# Reading a minibinder's interface with VanB

A helical tyrosine marks this site, offering a ring to pack against and a hydroxyl for hydrogen bonding. It belongs to the target, vanillate O-demethylase oxidoreductase VanB from Methylobacillus sp. MM3.

Target sequence, possibly a single domain: MTSETDQIERSIVINAPRDRVWQAISDAEEFGTWFGANLKGLTFAPGQRTRGIIDTAMCGHDDCYFDVVIERIEPQNLLSFRWHPYAIDPAANYTQEQPTLVTFTLKDAPGNGTLLTVVESGFDNIPPARRLEAFRMNDRGWAYQLDNIANHVRA

Starting binder, 73 residues: MRKEHSLPVPRIFRDEFELYFFLERALRARIRGNRALLRKMLRRAGMTLEDLFAYAEDYGGDDYAELIEEARR

Folding the sequences together gives this model.
């Protein structure tokens, strides 16, 4: 049985059509724009590693990457990928850890809106020494990023 | 939080929320004794250690009080 801190779940209702919200998360360059990473010229595809430098101060330094393996793409319904949460220390080797799974899902909401949900799961497999911190920082990060997506798609 | 702040958000941050994330992450790096990471972060932000504490007090206030106190140790 998984712990209460094995997964993050955050949702936002975006006042935009599902296909617009889908474009914002499924197009790699748009994803990078709201996320704060340079993904220009890349395409998300199942099984593919997608890697781009964090080009904002989000990590707090300039040696930090958005670095994922895309798992599932179900157009307008679901995007998922695996990564290492809170992997901000360039001297650390996170590749020996089990990745967490990030899953975005879309549902219709009233007024031609979209309910966008992000779930990140598998924190119980993160080494105990950094597990709670990774959970807390990514939980706050997803709340922020959902607002960024909403701001990105509006108007 | 919608507070007046005496220090301006440094231009490298997209908004106040990036600054809040940075401050907490930098304070935690210091608490963990990760000097190499903290140095990289402060250099990127153009901050001294004293600047970090000044920003944390100005933006974090009571919410960060325990974190700041632990980081000052």
């Amino acid at each position: 049985m998984t712990s209460e801190t094995d997964q993050i779940e955050r949702s936002i209702v975006i006042n935009a059509p599902r296909d617009r919200v889908w474009q914002a998360i499924s197009d790699a360059e748009e994803f990078g724009t709201w996320f704060g990473a340079n993904l220009k010229g890349l395409t998300f595809a199942p099984g593919q590693r997608t890697r781009g430098i964090i080009d904002t101060a989000m990590c707090g330094h300039d040696d930090c990457y958005f670095d994922v393996v895309i798992e599932r793409i179900e157009p307008q319904n679901l995007l998922s990928f695996r990564w290492h949460p809170y992997a901000i220390d360039p001297a650390a080797n996170y590749t020996q850890e089990q990745p967490t799974l990030v899953t975005f899902t879309l549902k219709d909401a009233p007024g031609n809106g979209t309910l966008l949900t992000v779930v990140e799961s598998g924190f119980d497999n993160i080494p105990p020494a950094r597990r709670l911190e990774a959970f807390r920082m990514n939980d706050r990060g997803w709340a922020y990023q959902l607002d960024n997506i909403a701001n990105h798609v509006r108007a | 939080m919608r507070k007046e702040h005496s220090l301006p958000v440094p231009r490298i941050f997209r908004d106040e929320f990036e600054l809040y994330f940075f401050l907490e992450r930098a304070l935690r790096a210091r608490i963990r004794g990760n000097r190499a990471l903290l140095r990289k972060m402060l250099r990127r932000a153009g901050m001294t250690l004293e600047d970090l504490f000044a920003y944390a007090e100005d933006y974090g206030g009571d919410d960060y009080a325990e974190l700041i106190e632990e980081a000052r140790r």

The tyrosine is VanB's Y144. Elsewhere the target presents nonpolar M58, I88 and M137, aromatic Y86, and charged D62, D89, E133 and R140. The binder meets them mainly with helix 1, the preceding loop and helix 2. All structures and outcomes here are computed, and none is measured. Each variant is made from the running best and compared with it, and substitutions are always in the binder.

## Helix 1 and the surface around M58

The first variant, R25L in helix 1, is predicted to improve binding. Arginine hydrogen-bonds to the backbone of VanB's M58 and rests on Y86, whereas leucine lies against C59, Y86, I88 and M137. Covering this largely nonpolar patch plausibly repays the lost bond, and R25L enters the running best.

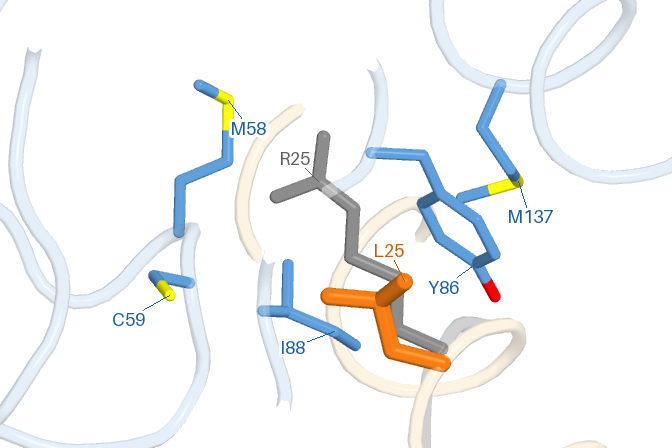
R25L near M58, C59, Y86, I88 and M137, with the old side chain gray, the new one orange and target residues blue. Dashes in these pictures mark polar contacts in a single prediction; some don't hold up in repeat predictions, and the text doesn't count them.

With F21V, one turn earlier, predicted binding is weaker. Both side chains touch the target's M58 and M137, so the partners alone do not explain it. Valine probably fills less of the space between these flexible methionines, and F21 stays.

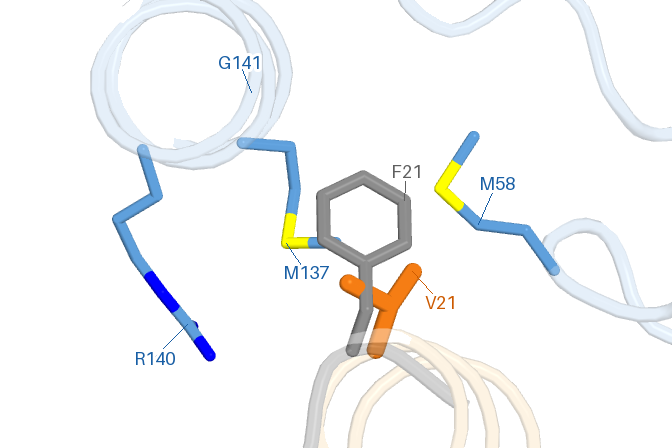
F21V beside target M58, M137, R140 and G141.

Combining E18Y in helix 1 with N34H in the following loop is predicted to be highly damaging. Tyrosine keeps the glutamate's contacts with VanB's M58 and Y144 and adds A57, but histidine only grazes D89, to which asparagine hydrogen-bonds. Binder E24 also loses its salt bridge to target R140. The lost polar pairings may matter, though neither substitution can be blamed individually. Both are dropped.

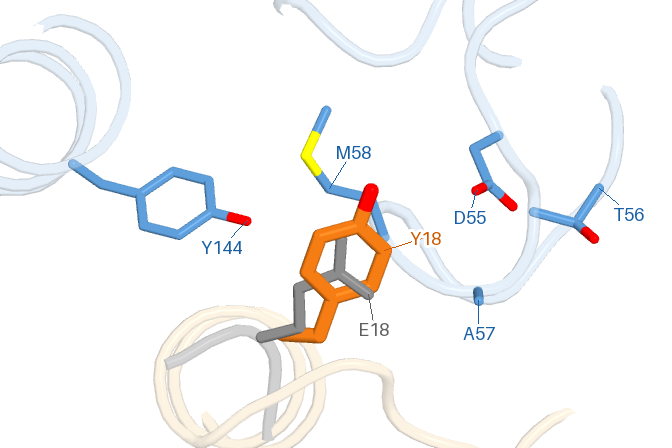
E18Y near target T56, A57, M58 and Y144.

L25Y with K40R, in helix 2, comes out behind in the prediction. Tyrosine retains the target's C59 and I88 but trades Y86 and M137 for H61. Arginine merely brushes G60, giving up lysine's packing on H61 and P90 and its salt bridge to VanB's D63. Keeping a charge need not keep its partner, and the running best is unchanged.

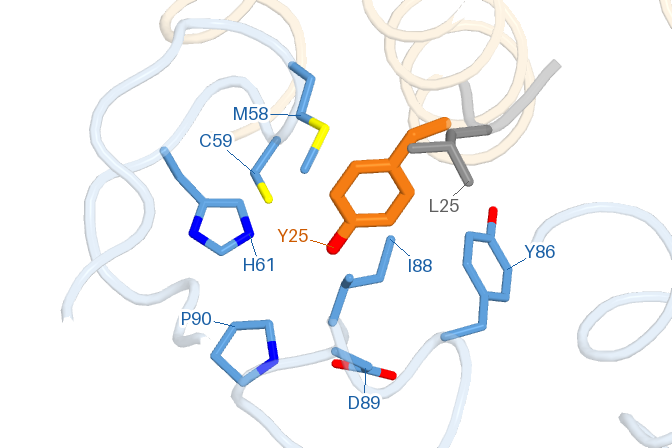
L25Y among target C59, H61, Y86 and I88.

## The helix carrying E133, M137 and R140

The modelled interface improves with Y20W in helix 1 and R44K in helix 2. Tyrosine hardly reaches VanB's R140, while the broader tryptophan lies against both R140 and M137. Lysine keeps arginine's contact with target G60, lets go of H61 and forms a salt bridge with D62. Either gain could be responsible, and both substitutions are carried forward.

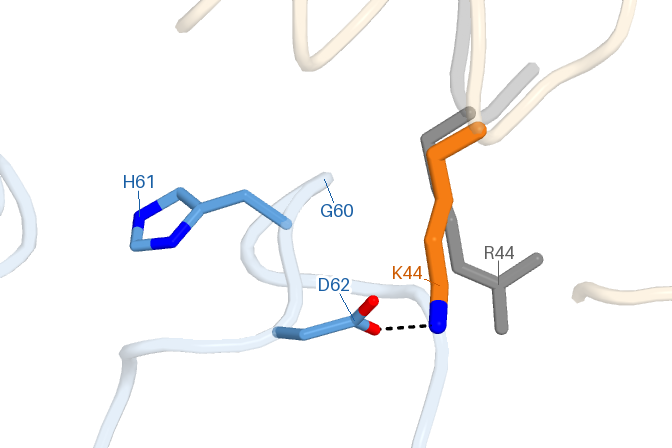
R44K beside target G60, H61 and D62.

Restoring arginine with L25R is predicted to impair binding. It regains the hydrogen bond to the target's M58 backbone and keeps Y86 and I88, but leaves C59, and binder W20 loses its packing on M137 and R140. The bond apparently does not cover these costs, so leucine stays.

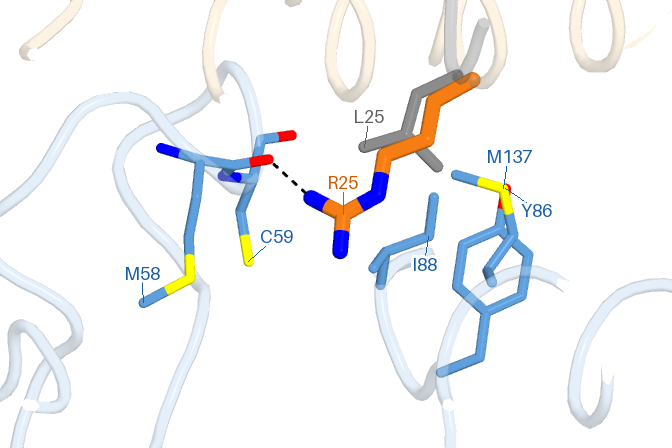
L25R near target M58, C59, Y86, I88 and M137.

When L25R is paired with the neighboring E24H, predicted binding is stronger. Glutamate only packs against VanB's M137, whereas histidine also packs against and hydrogen-bonds to Y86 and E133. Arginine keeps leucine's partners and adds hydrogen bonds to H61 and the C59 backbone.

Since L25R alone falls behind, E24H makes the difference, probably by replacing an acid near the acidic E133 with a ring that can donate a hydrogen bond. Both substitutions join the running best, although leucine alongside H24 remains untested.

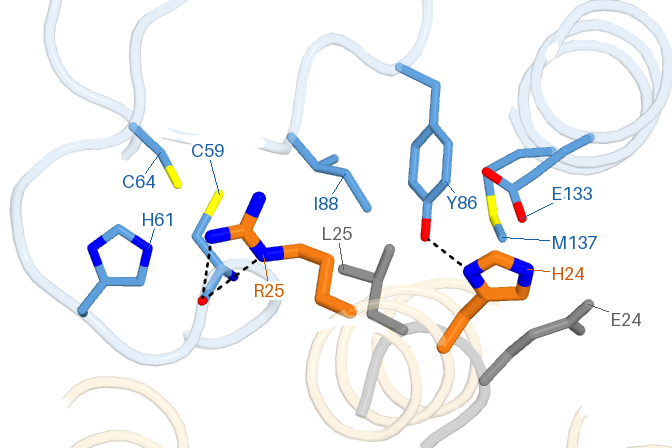
L25R and E24H among target C59, H61, Y86, I88, E133 and M137.

F17E, early in helix 1, is predicted to be advantageous. Phenylalanine lies across VanB's M137, R140, G141 and Y144. Glutamate keeps Y144 and forms a salt bridge with R140, while binder F21 picks up R140 and G141. Charge pairing, with a neighbor taking over some packing, seems to outweigh the losses, which include binder R25's bond to the C59 backbone. E17 is kept.

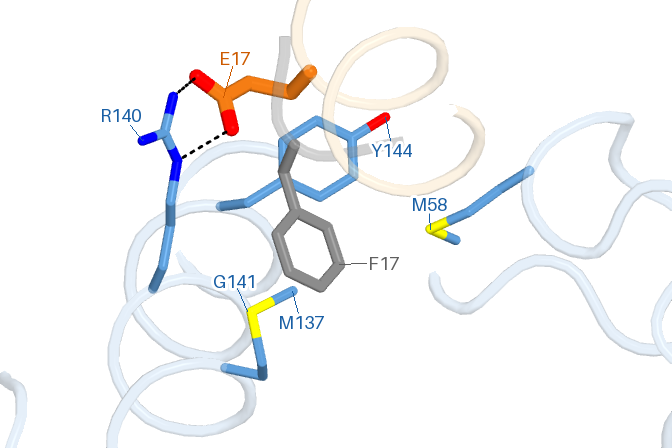
F17E beside target M137, R140, G141 and Y144.

The modelled interface deteriorates sharply with E17F and H24V together. Phenylalanine recovers its earlier packing but forfeits the salt bridge to target R140. Valine touches only M137 and cannot make histidine's hydrogen bonds to Y86 and E133. The reversal at position 17 is already expected to cost something, and valine may add to it. Neither is retained.

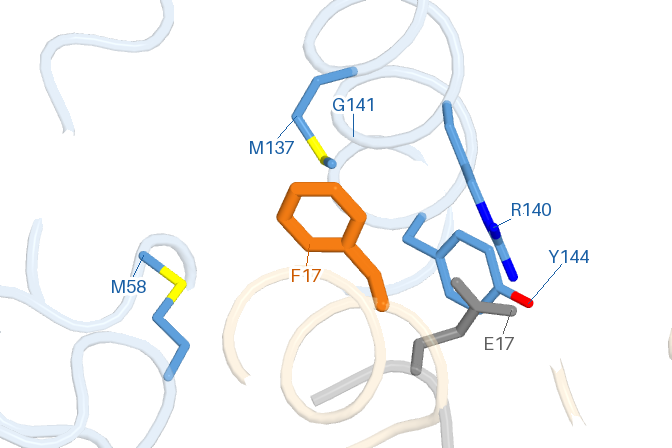
E17F near target M137, R140, G141 and Y144.

W20V with R32L, both in helix 1, comes out far behind in the prediction. The pair removes the ring resting on VanB's M137 and R140, along with the charge that pairs with D89. No reliable bound arrangement emerges, so the new contacts are unknown and the running best stands.

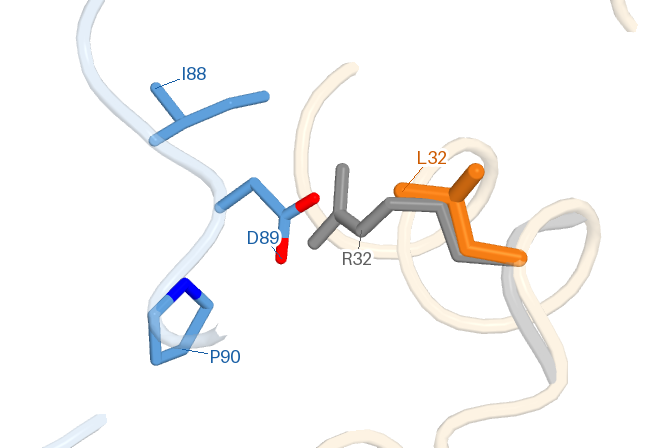
R32L near target I88, D89 and P90, with the variant overlaid on the earlier design's pose.

## The loop at Y144 and the flanks of helix 1

Predicted binding weakens with R14S, in the loop before helix 1. Arginine hydrogen-bonds to VanB's Y144, which serine scarcely touches. Serine can form hydrogen bonds but probably lacks the reach here, so R14 stays.

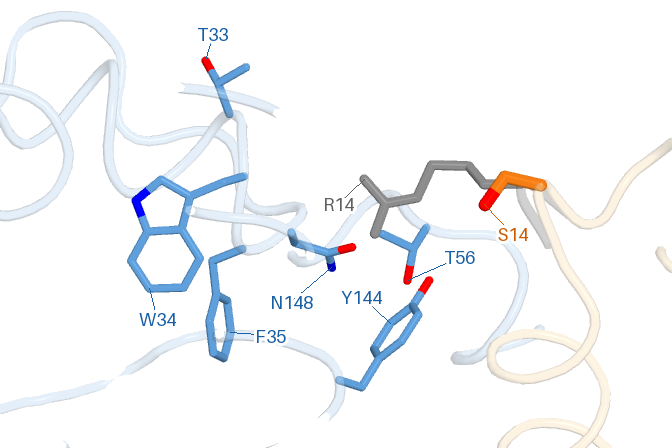
R14S near target W34, T56, Y144 and N148.

W20Y with M41T, in helix 2, is predicted to be tolerated, leaving binding about the same. Tyrosine loses tryptophan's contact with the target's M137 but still packs against R140 and now hydrogen-bonds to it. Threonine touches G60, as methionine does. These look like even exchanges, and neither is adopted.

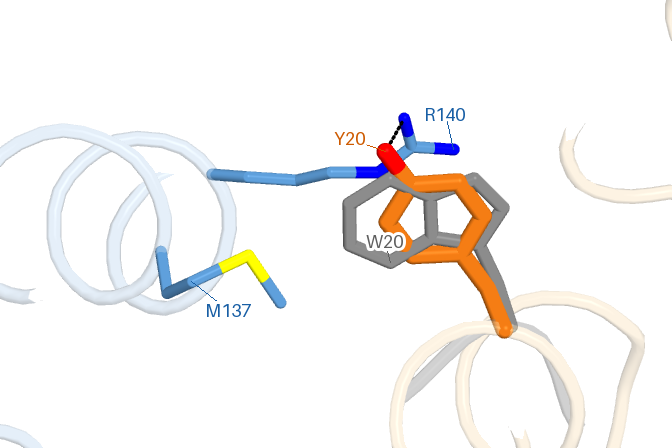
W20Y beside target M137 and R140.

For R14V with M41W, predicted binding is much weaker. Valine cannot supply arginine's hydrogen bond to VanB's Y144, and tryptophan might be too bulky where methionine meets G60. The binder's placement is too uncertain to confirm either idea, and both substitutions are discarded.

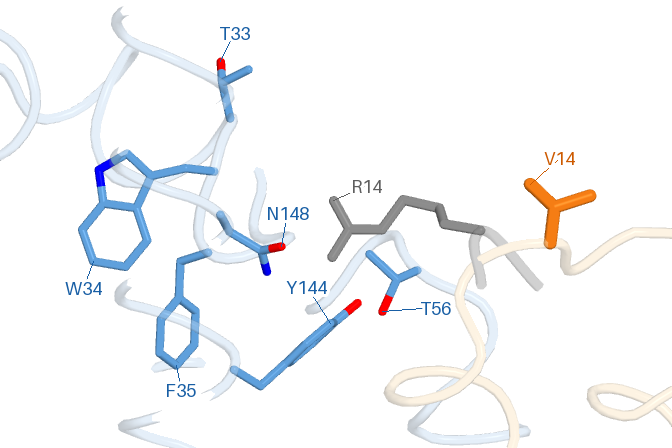
R14V near target W34, T56 and Y144, with the variant superimposed on the earlier design's pose.

H24V together with L37A, in helix 2, is predicted to impair binding severely. Valine again keeps only the target's M137, abandoning Y86 and E133, while alanine has no lasting contact to replace leucine's with H61 and P90. Both variants containing V24 fare poorly, which points toward histidine's importance without isolating it. H24 and L37 remain.

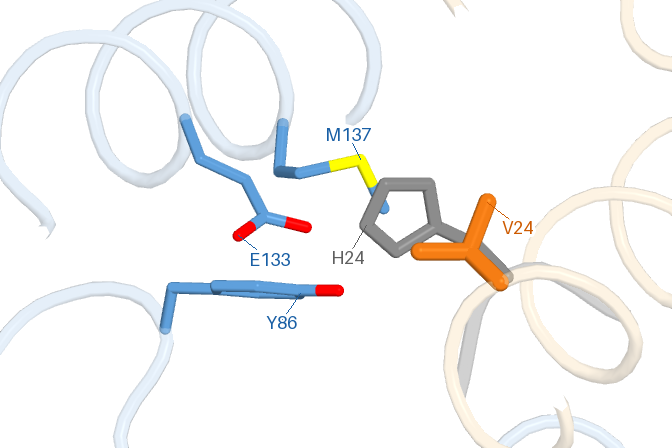
H24V beside target Y86, E133 and M137.

On its own, R14E is predicted to be very damaging. It reverses the charge and removes a hydrogen-bond donor to VanB's Y144. With no dependable pose, the cause is uncertain, but every replacement tried here is consistent with a need for a long donor. Arginine is retained.

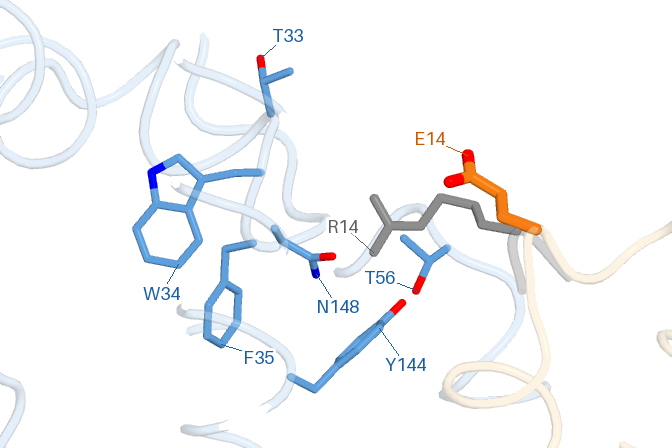
R14E near target W34, T56 and Y144, with the variant placed on the earlier design's pose.

F22K and R28Q, both in helix 1, leave the modelled interface far poorer. In the running best, phenylalanine covers VanB's M58 and G60, while arginine lies against I88 and forms a salt bridge with E133. Adding charge at a nonpolar contact and removing it from an ionic one could each hurt, but the prediction settles on no convincing complex. Both are set aside.

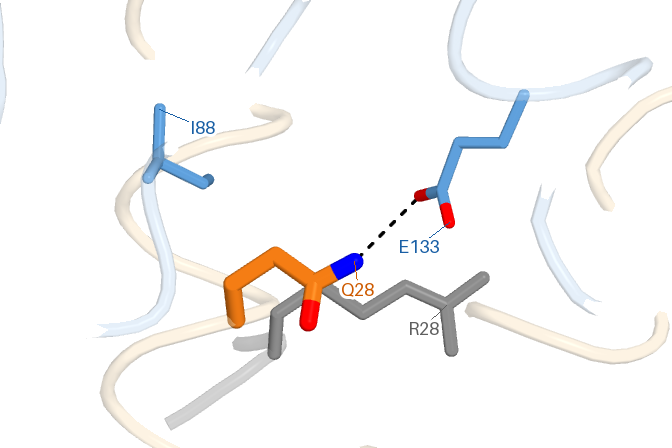
R28Q beside target I88 and E133.

With D15N in the loop and W20Y in helix 1, predicted binding is essentially unchanged. Asparagine, like aspartate, packs against and hydrogen-bonds to the target's Y144, suggesting that the charge is dispensable. Tyrosine again exchanges M137 packing for a hydrogen bond to R140. The running best stays as it is.

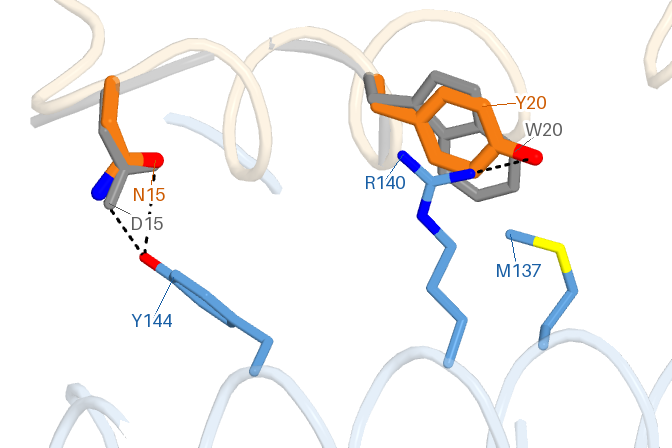
W20Y and D15N near target M137, R140 and Y144.

## What VanB wants from a binder

The best design overall carries F17E, Y20W, E24H and R44K, with position 25 back at arginine. Its interface is modelled with confidence, and its predicted binding is far stronger than the starting binder's.

Final binder: MRKEHSLPVPRIFRDEEELWFFLHRALRARIRGNRALLRKMLRKAGMTLEDLFAYAEDYGGDDYAELIEEARR

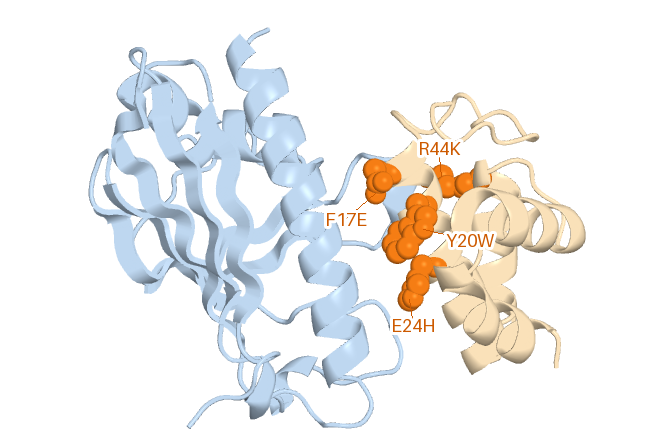
The final complex, with the target pale blue, the binder pale orange and side chains that differ from the start shown as orange spheres.

The predictions favor a large nonpolar ring at binder position 21, against VanB's M58 and M137, with polar partners around it. These are arginine at 14 for Y144, glutamate at 17 for R140, and histidine at 24 for Y86 and E133. Position 25 depends on context: leucine is preferred beside E24, yet arginine serves beside H24.

Paired substitutions give softer support for keeping binder F22 on target M58, L37 on H61 and P90, and the positive R28, R32 and K44 opposite E133, D89 and D62. There appears to be room for either tryptophan or tyrosine at 20, aspartate or asparagine at 15, and methionine or threonine at 41.

The predictions argue against shrinking F21, putting a short or acidic side chain at 14, or trading the hydrogen bonds and salt bridges at 17 and 24 for nonpolar contact alone.